The target was an ArnR1-like winged helix-turn-helix domain-containing protein from Thermocladium.

Target sequence: MEHVVQHVLTVLQFNSAVSKEHSIRVRDLARLINMGEDELRRIINDLSSNGYVELIDDAVFLTRKGMMRVMSKFS

Starting minibinder sequence: SSRRERLLEQAEPELELLESLINSLDSDDDDAEFLSEILRRAYRIVDKYEGSNVSEEDLAELLHFLKIVLRYVSPASPAARSPADAARRA

Structure prediction before any mutation:
Amino acid sequence: MEHVVQHVLTVLQFNSAVSKEHSIRVRDLARLINMGEDELRRIINDLSSNGYVELIDDAVFLTRKGMMRVMSKFS
Amino acid sequence: SSRRERLLEQAEPELELLESLINSLDSDDDDAEFLSEILRRAYRIVDKYEGSNVSEEDLAELLHFLKIVLRYVSPASPAARSPADAARRA
């Protein structure tokens, strides 16, 4: 669970999905991480409710809180 | 030099740029506060890299992360800046 969450956040960061202008569509993100779209939507909804990402117009990007969460993997 | 040394040498310029950017912002600017926390964490991670808990891959990923931050919030980056952001900083 933590590994999947960290992986999603890391892929968003690596692809510069850090603003609405650079957001990644859920379908495209699912392809990048090789995950079912329905499963990914559940993860994204949970991340959004915790403030780590924003989902707007079916595209997702990291918040500042999400970027700080990505950094925590390095400690 | 080892890959470890080369990655650390690459980190110093990025940290220096981040520090310079922070110093150019008002102390109560939300970007300054966010970037300062990034800088503090980055220095902590680099210091711990002497230990066994941070791999060379993780250090390379940290460097990539810092470059994204600098591009996204840098005042000089046309891809990351809007006129509204520039006006706010002025």

All structures and outcomes here came from a structure prediction model rather than measurement, and real binding may differ.

## Variant 1

The binder edits Ile68Phe and Ala79Arg were disfavored by the calculation relative to the starting design, which remained the reference. On helix 3, Phe68 met the same target residues as isoleucine, Ser16 and Val18. Loop position 79 lost its faint touch on target Glu21 and His22, and binder Leu62 left target Phe74, so the larger side chains brought no new partners.

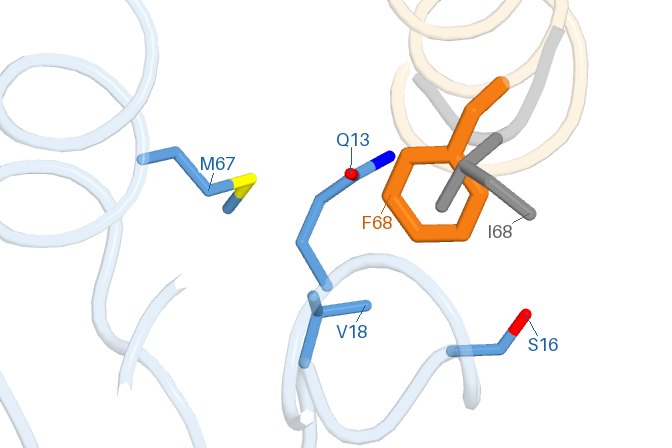
Ile68Phe near target Gln13, Ser16, Val18 and Met67, with the old side chain gray, the new one orange and target residues blue. Dashes in these pictures mark polar contacts in a single prediction; the text goes by what most predictions agree on, which may be fewer bonds.

## Variant 2

Pairing Arg41Gln with Ile68Phe was disfavored. Arg41, on binder helix 2, had rested against target Met68 and Met71. The variant could not be placed reliably, leaving no new contacts to explain the result.

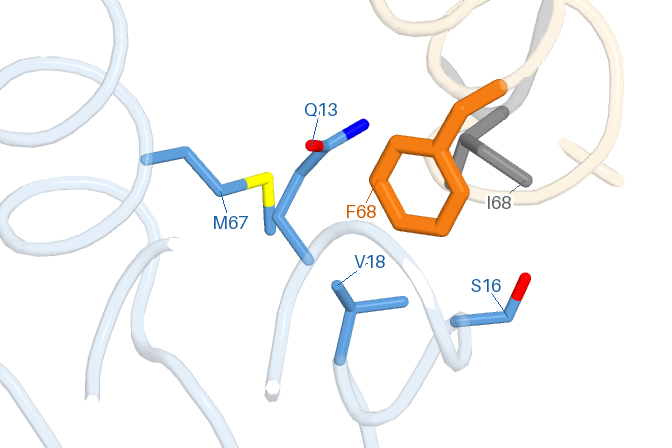
Ile68Phe beside target Gln13, Ser16, Val18 and Met67.

## Variant 3

The combination of Phe34Tyr, Glu37Lys, Leu62Ala and Ala79Glu was strongly disfavored, with no dependable pose. Binder Phe34 had covered target Arg64, Met67 and Met68, and binder Glu37 had also touched Met68. A hydroxyl and a reversed charge there, plus less bulk against target Phe74, may have disrupted packing.

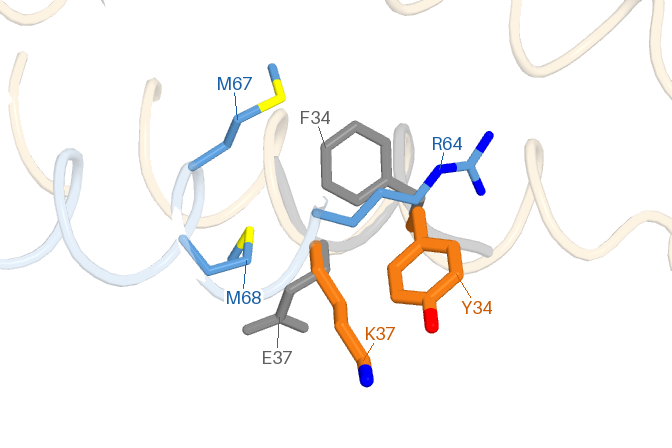
Phe34Tyr and Glu37Lys overlaid on the reference pose, with target Arg64, Met67 and Met68.

## Variant 4

With Arg41Phe, Glu61Arg, Phe65Tyr and Ala79Arg, the design was heavily disfavored and its placement uncertain. Binder Glu61 had formed a salt bridge with target Lys73, which arginine could repel. Binder Phe65 had lain against target Gln13, Met67 and Met71, where a hydroxyl might be costly to bury.

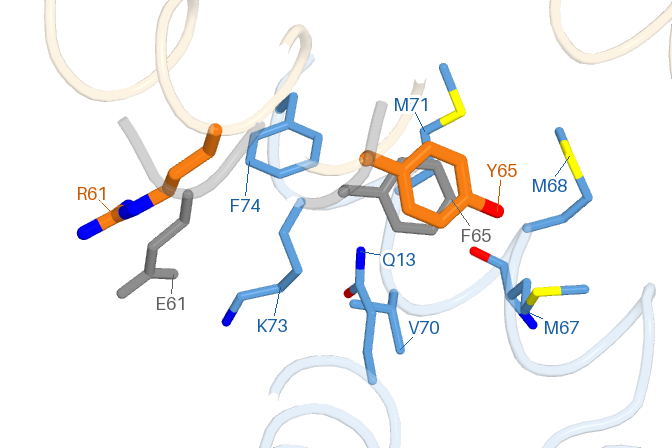
Phe65Tyr and Glu61Arg among target Gln13, Met67, Met71, Lys73 and Phe74.

## Variant 5

Glu37Asp, Arg41Leu, Glu61Arg and Phe65His came next, and the calculation strongly disfavored them. No trustworthy complex emerged. The charge reversal at binder position 61 recurred, now with a smaller, more polar ring at 65 that plausibly suited the target methionines less well.

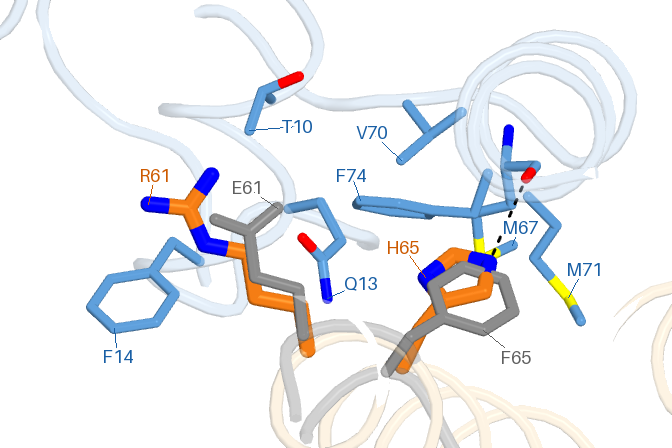
Phe65His and Glu61Arg near target Gln13, Met67, Met71 and Phe74.

## Variant 6

Together, Arg41Met, Asp58Tyr, Glu61Asp and Leu62Arg were disfavored by a wide margin. Binder positions 58, 61 and 62 had all packed around target Phe74. Reshaping that cluster and adding a charge may have spoiled it, though the new arrangement was too uncertain to tell.

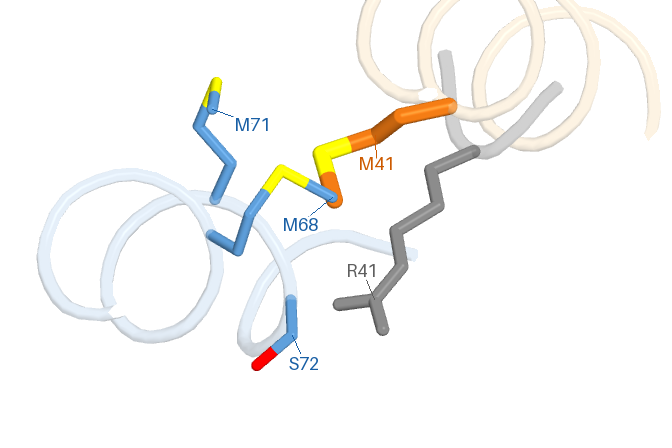
Arg41Met beside target Met68, Met71 and Ser72.

## Variant 7

Glu61Arg with Leu62Ala was strongly disfavored and gave no reliable pose. The pair removed the acidic partner of target Lys73 and trimmed the hydrophobic cover on target Phe74. Either loss could have mattered.

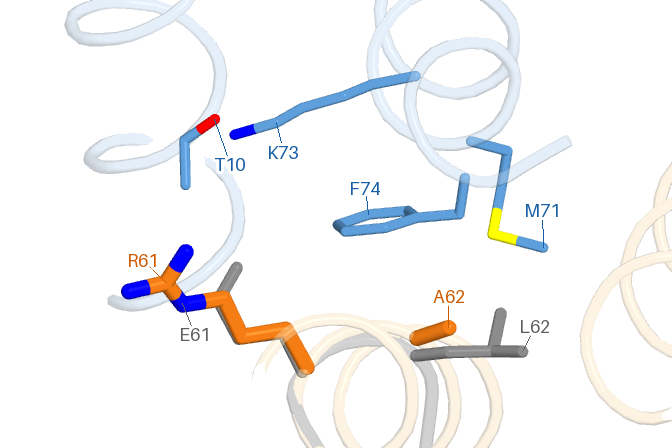
Glu61Arg and Leu62Ala with target Thr10, Met71, Lys73 and Phe74.

## Variant 8

The edits were Asp30Glu, Asp58Trp, Leu62Val and Tyr72Met, a set the calculation heavily disfavored. Previously, binder Asp30 had made a backbone hydrogen bond to target Arg64, and binder Tyr72 had leaned on target Val18. With the surroundings of target Phe74 also altered and the pose unresolved, the cause remained unclear.

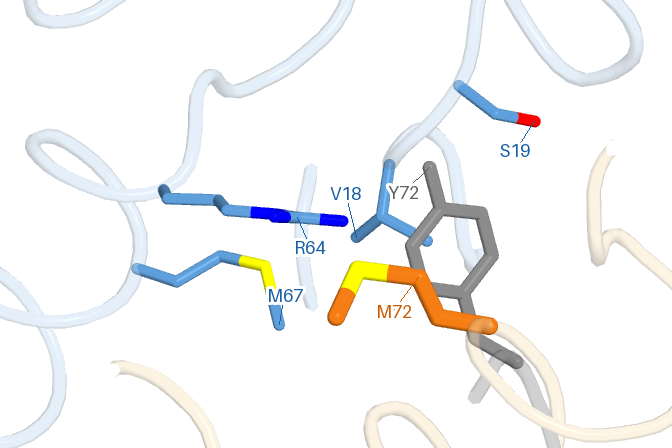
Tyr72Met near target Val18, Ser19, Arg64 and Met67.

## Variant 9

A design carrying Glu37Asp, Ile38Asp, His64Tyr and Phe65Glu was strongly disfavored, with no credible placement. Binder Ile38 and Phe65 had both covered target Met71, while binder His64 lay against target Phe14. Carboxylates at 38 and 65 probably fit the methionine patch poorly, since burying an unpaired charge is costly.

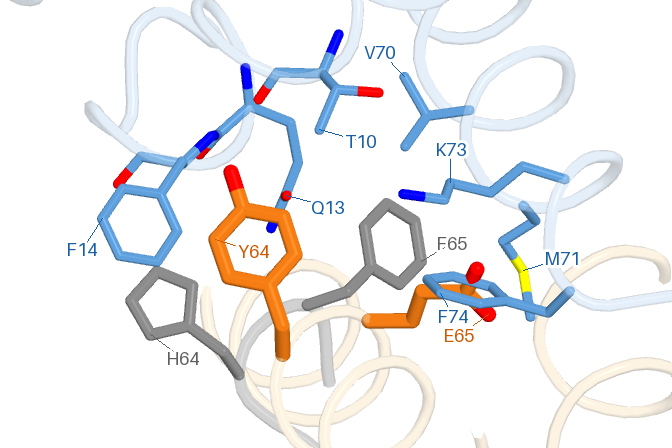
Phe65Glu and His64Tyr overlaid on the reference pose, near target Gln13, Phe14, Val70 and Met71.

## Variant 10

Pro13Gly with Ile68Phe was favored by the calculation and became the reference. The pose shifted: where Ile68 had met target Ser16 and Val18, Phe68 spanned Gln13, Val18 and Met67. Hydrogen bonds appeared from binder Lys48 to the target Ser75 backbone and from binder His64 to target Gln13. Binder Phe65 exchanged target Met67 for Phe74, which binder Asp58 left.

Binder position 13, on helix 1, made no steady target contact before or after. Because Phe68 had been disfavored in other company, glycine may have helped indirectly.

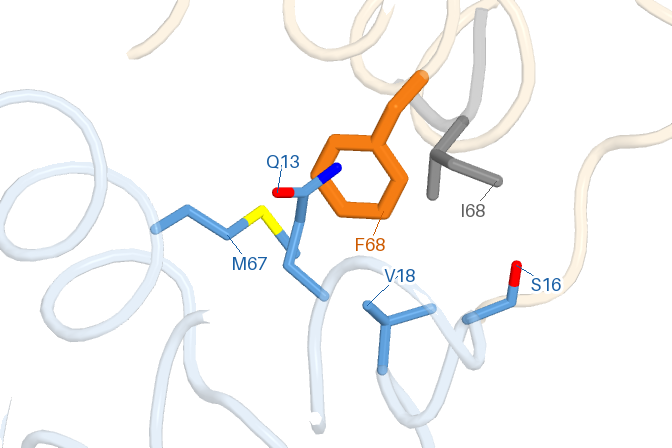
Ile68Phe with target Gln13, Ser16, Val18 and Met67.

## Variant 11

Adding Phe68His and Pro83Asn was disfavored. His68 hydrogen-bonded to the target Gln13 backbone and touched target Phe14, but gave up Val18 and Met67, and binder His64 lost its hydrogen bond. The new polar contact apparently did not repay these losses. Binder position 83 had no steady contact either way.

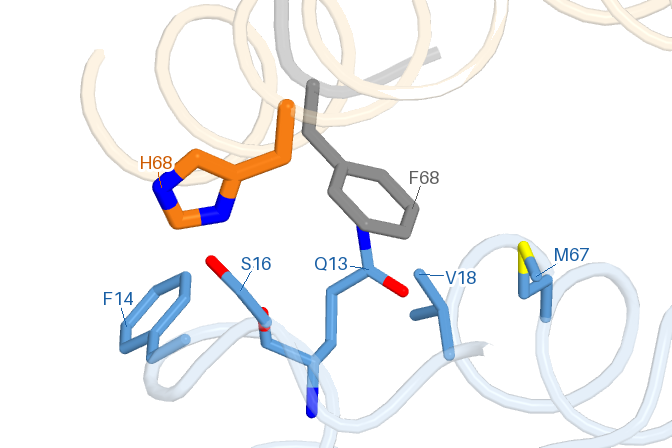
Phe68His among target Gln13, Phe14, Ser16, Val18 and Met67.

## Variant 12

Lys48Arg and Leu62Phe were favored, and both were carried forward. Arg48 moved the hydrogen bond from the backbone of target Ser75 to that of Phe74, while resting against Ser75. Phe62 kept leucine's contact with target Phe74, and binder Ile45 reached target Met71. The longer arginine and broader ring may together have enclosed the target's C-terminal end better.

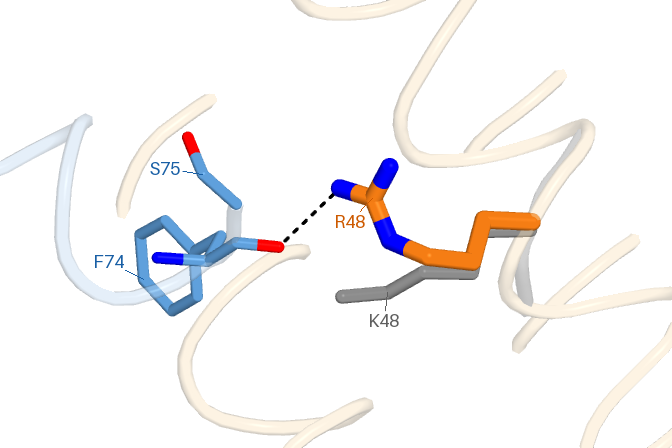
Lys48Arg beside target Phe74 and Ser75.

## Variant 13

Asp31Glu plus Phe65Met was strongly disfavored. Glu31 preserved the salt bridge to target Arg64. Met65 retained target Met71 and Phe74 but lost Gln13 and Val70. Binder His64 also lost its hydrogen bond, and binder Phe68 left target Met67. This suggested that a flexible chain could not replace the ring at 65, although that edit was not isolated.

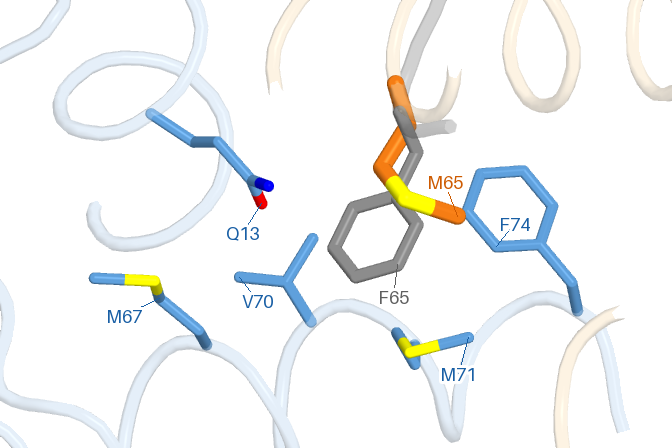
Phe65Met with target Gln13, Met67, Val70, Met71 and Phe74.

## Variant 14

Asp31Gln was combined with Ile38Glu, and the calculation heavily disfavored the result, leaving its pose in doubt. Glutamine could not keep the salt bridge to target Arg64, and glutamate was probably a poor substitute for isoleucine against target Met68 and Met71.

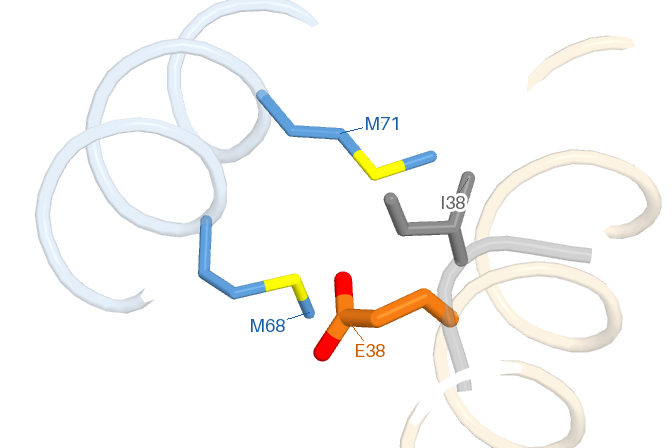
Ile38Glu overlaid on the reference pose, with target Met68 and Met71.

## Variant 15

Arg41His and Phe65Leu were disfavored by a large margin, with no reliable geometry. Binder Phe65 had bridged target Gln13, Val70, Met71 and Phe74. Leucine, though hydrophobic, may have lacked the reach, while histidine may have disturbed packing against target Met68 and Met71.

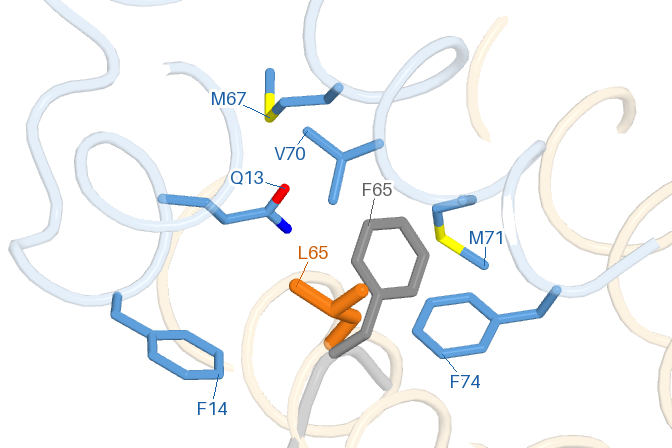
Phe65Leu near target Gln13, Val70, Met71 and Phe74.

## Variant 16

The set Asp30Tyr, Arg41Glu, Phe65Lys and Phe68Lys was strongly disfavored and could not be confidently placed. Lysines replaced the central binder rings, likely setting charges against a largely nonpolar target surface.

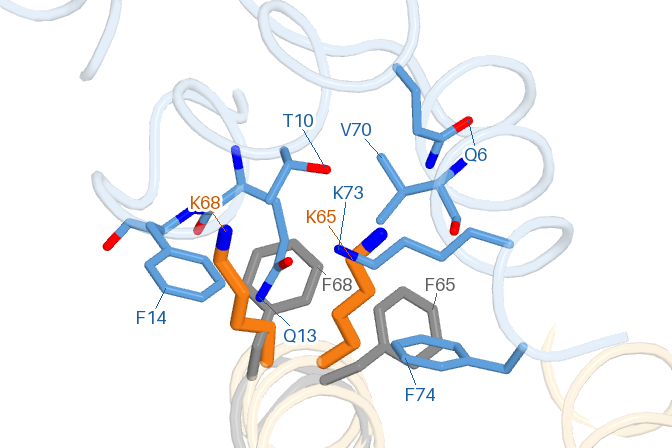
Phe65Lys and Phe68Lys overlaid on the reference pose, near target Gln13, Phe14, Val70 and Phe74.

## Variant 17

Arg41Gln, Ala42Met, His64Gly and Ala79Arg were favored as a group and entered the reference. Gln41 kept target Met71 but released Met68, and Met42, like alanine, only grazed Met71. Gly64 gave up the hydrogen bond to target Gln13 and the packing on Phe14. Binder Glu37 and Ile45 lost their methionine contacts.

The gains lay along a target loop. Binder Arg79 brushed its Val18 and Ser19, binder Arg71 hydrogen-bonded to its Ser16, and binder Pro78 settled against Ser16 with a backbone hydrogen bond to Ser19. These may have outweighed the losses, but no single edit could be credited.

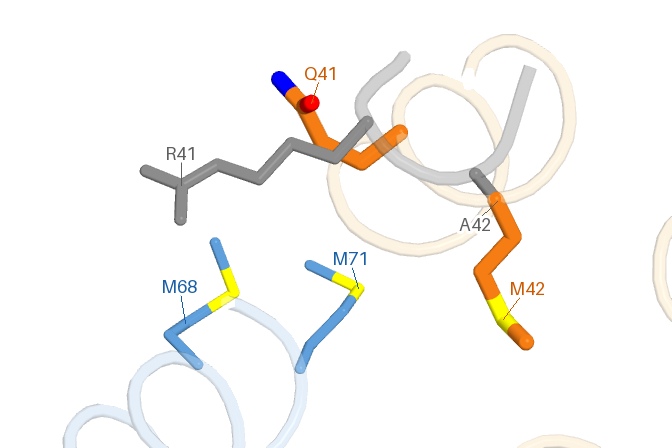
Arg41Gln and Ala42Met beside target Met68 and Met71.

## Variant 18

Arg44Glu with Tyr49Met was neither clearly favored nor disfavored, so the reference stood. Met49 packed against target Phe74, which tyrosine had only skimmed, and binder Ile45 regained target Met71. Binder position 44 still lacked steady contact. The extra packing brought no evident net benefit.

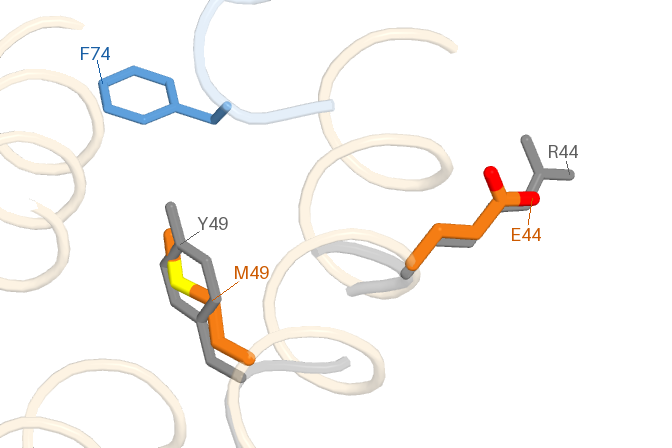
Tyr49Met and Arg44Glu with target Phe74.

## What the predictions favored

Variant 17 was the best overall, strongly favored over the start and with a confidently predicted interface. It carried Pro13Gly, Arg41Gln, Ala42Met, Lys48Arg, Leu62Phe, His64Gly, Ile68Phe and Ala79Arg.

Final sequence: SSRRERLLEQAEGELELLESLINSLDSDDDDAEFLSEILRQMYRIVDRYEGSNVSEEDLAEFLGFLKFVLRYVSPASPRARSPADAARRA

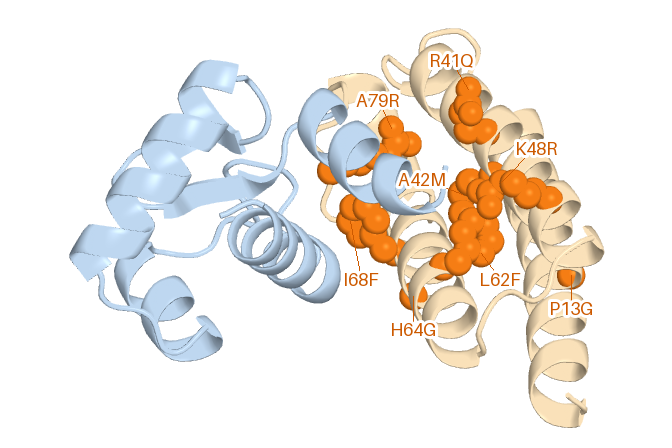
The final complex, with the target pale blue, the binder pale orange and side chains that differ from the start as orange spheres.

The predictions favored hydrophobic cover over target Met67, Met68, Met71 and Phe74, supplied by binder Phe34, Ile38, Ile45, Phe62 and Phe65, with the binder's Phe68 and Tyr72 rings extending to target Val18. Polar contacts lined the edges: acidic binder Asp31 with target Arg64, binder Arg48 with the target Phe74 backbone, binder Arg71 with target Ser16, and the binder Pro78 backbone with target Ser19 and His22.

Every variant that replaced binder Phe65, put an acid at 38 or arginine at 61, shrank or charged 62, or made 68 polar was disfavored, although these edits always came with others. The favored pattern was a bulky, uncharged, largely aromatic center, with charges and hydrogen bonds at its rim.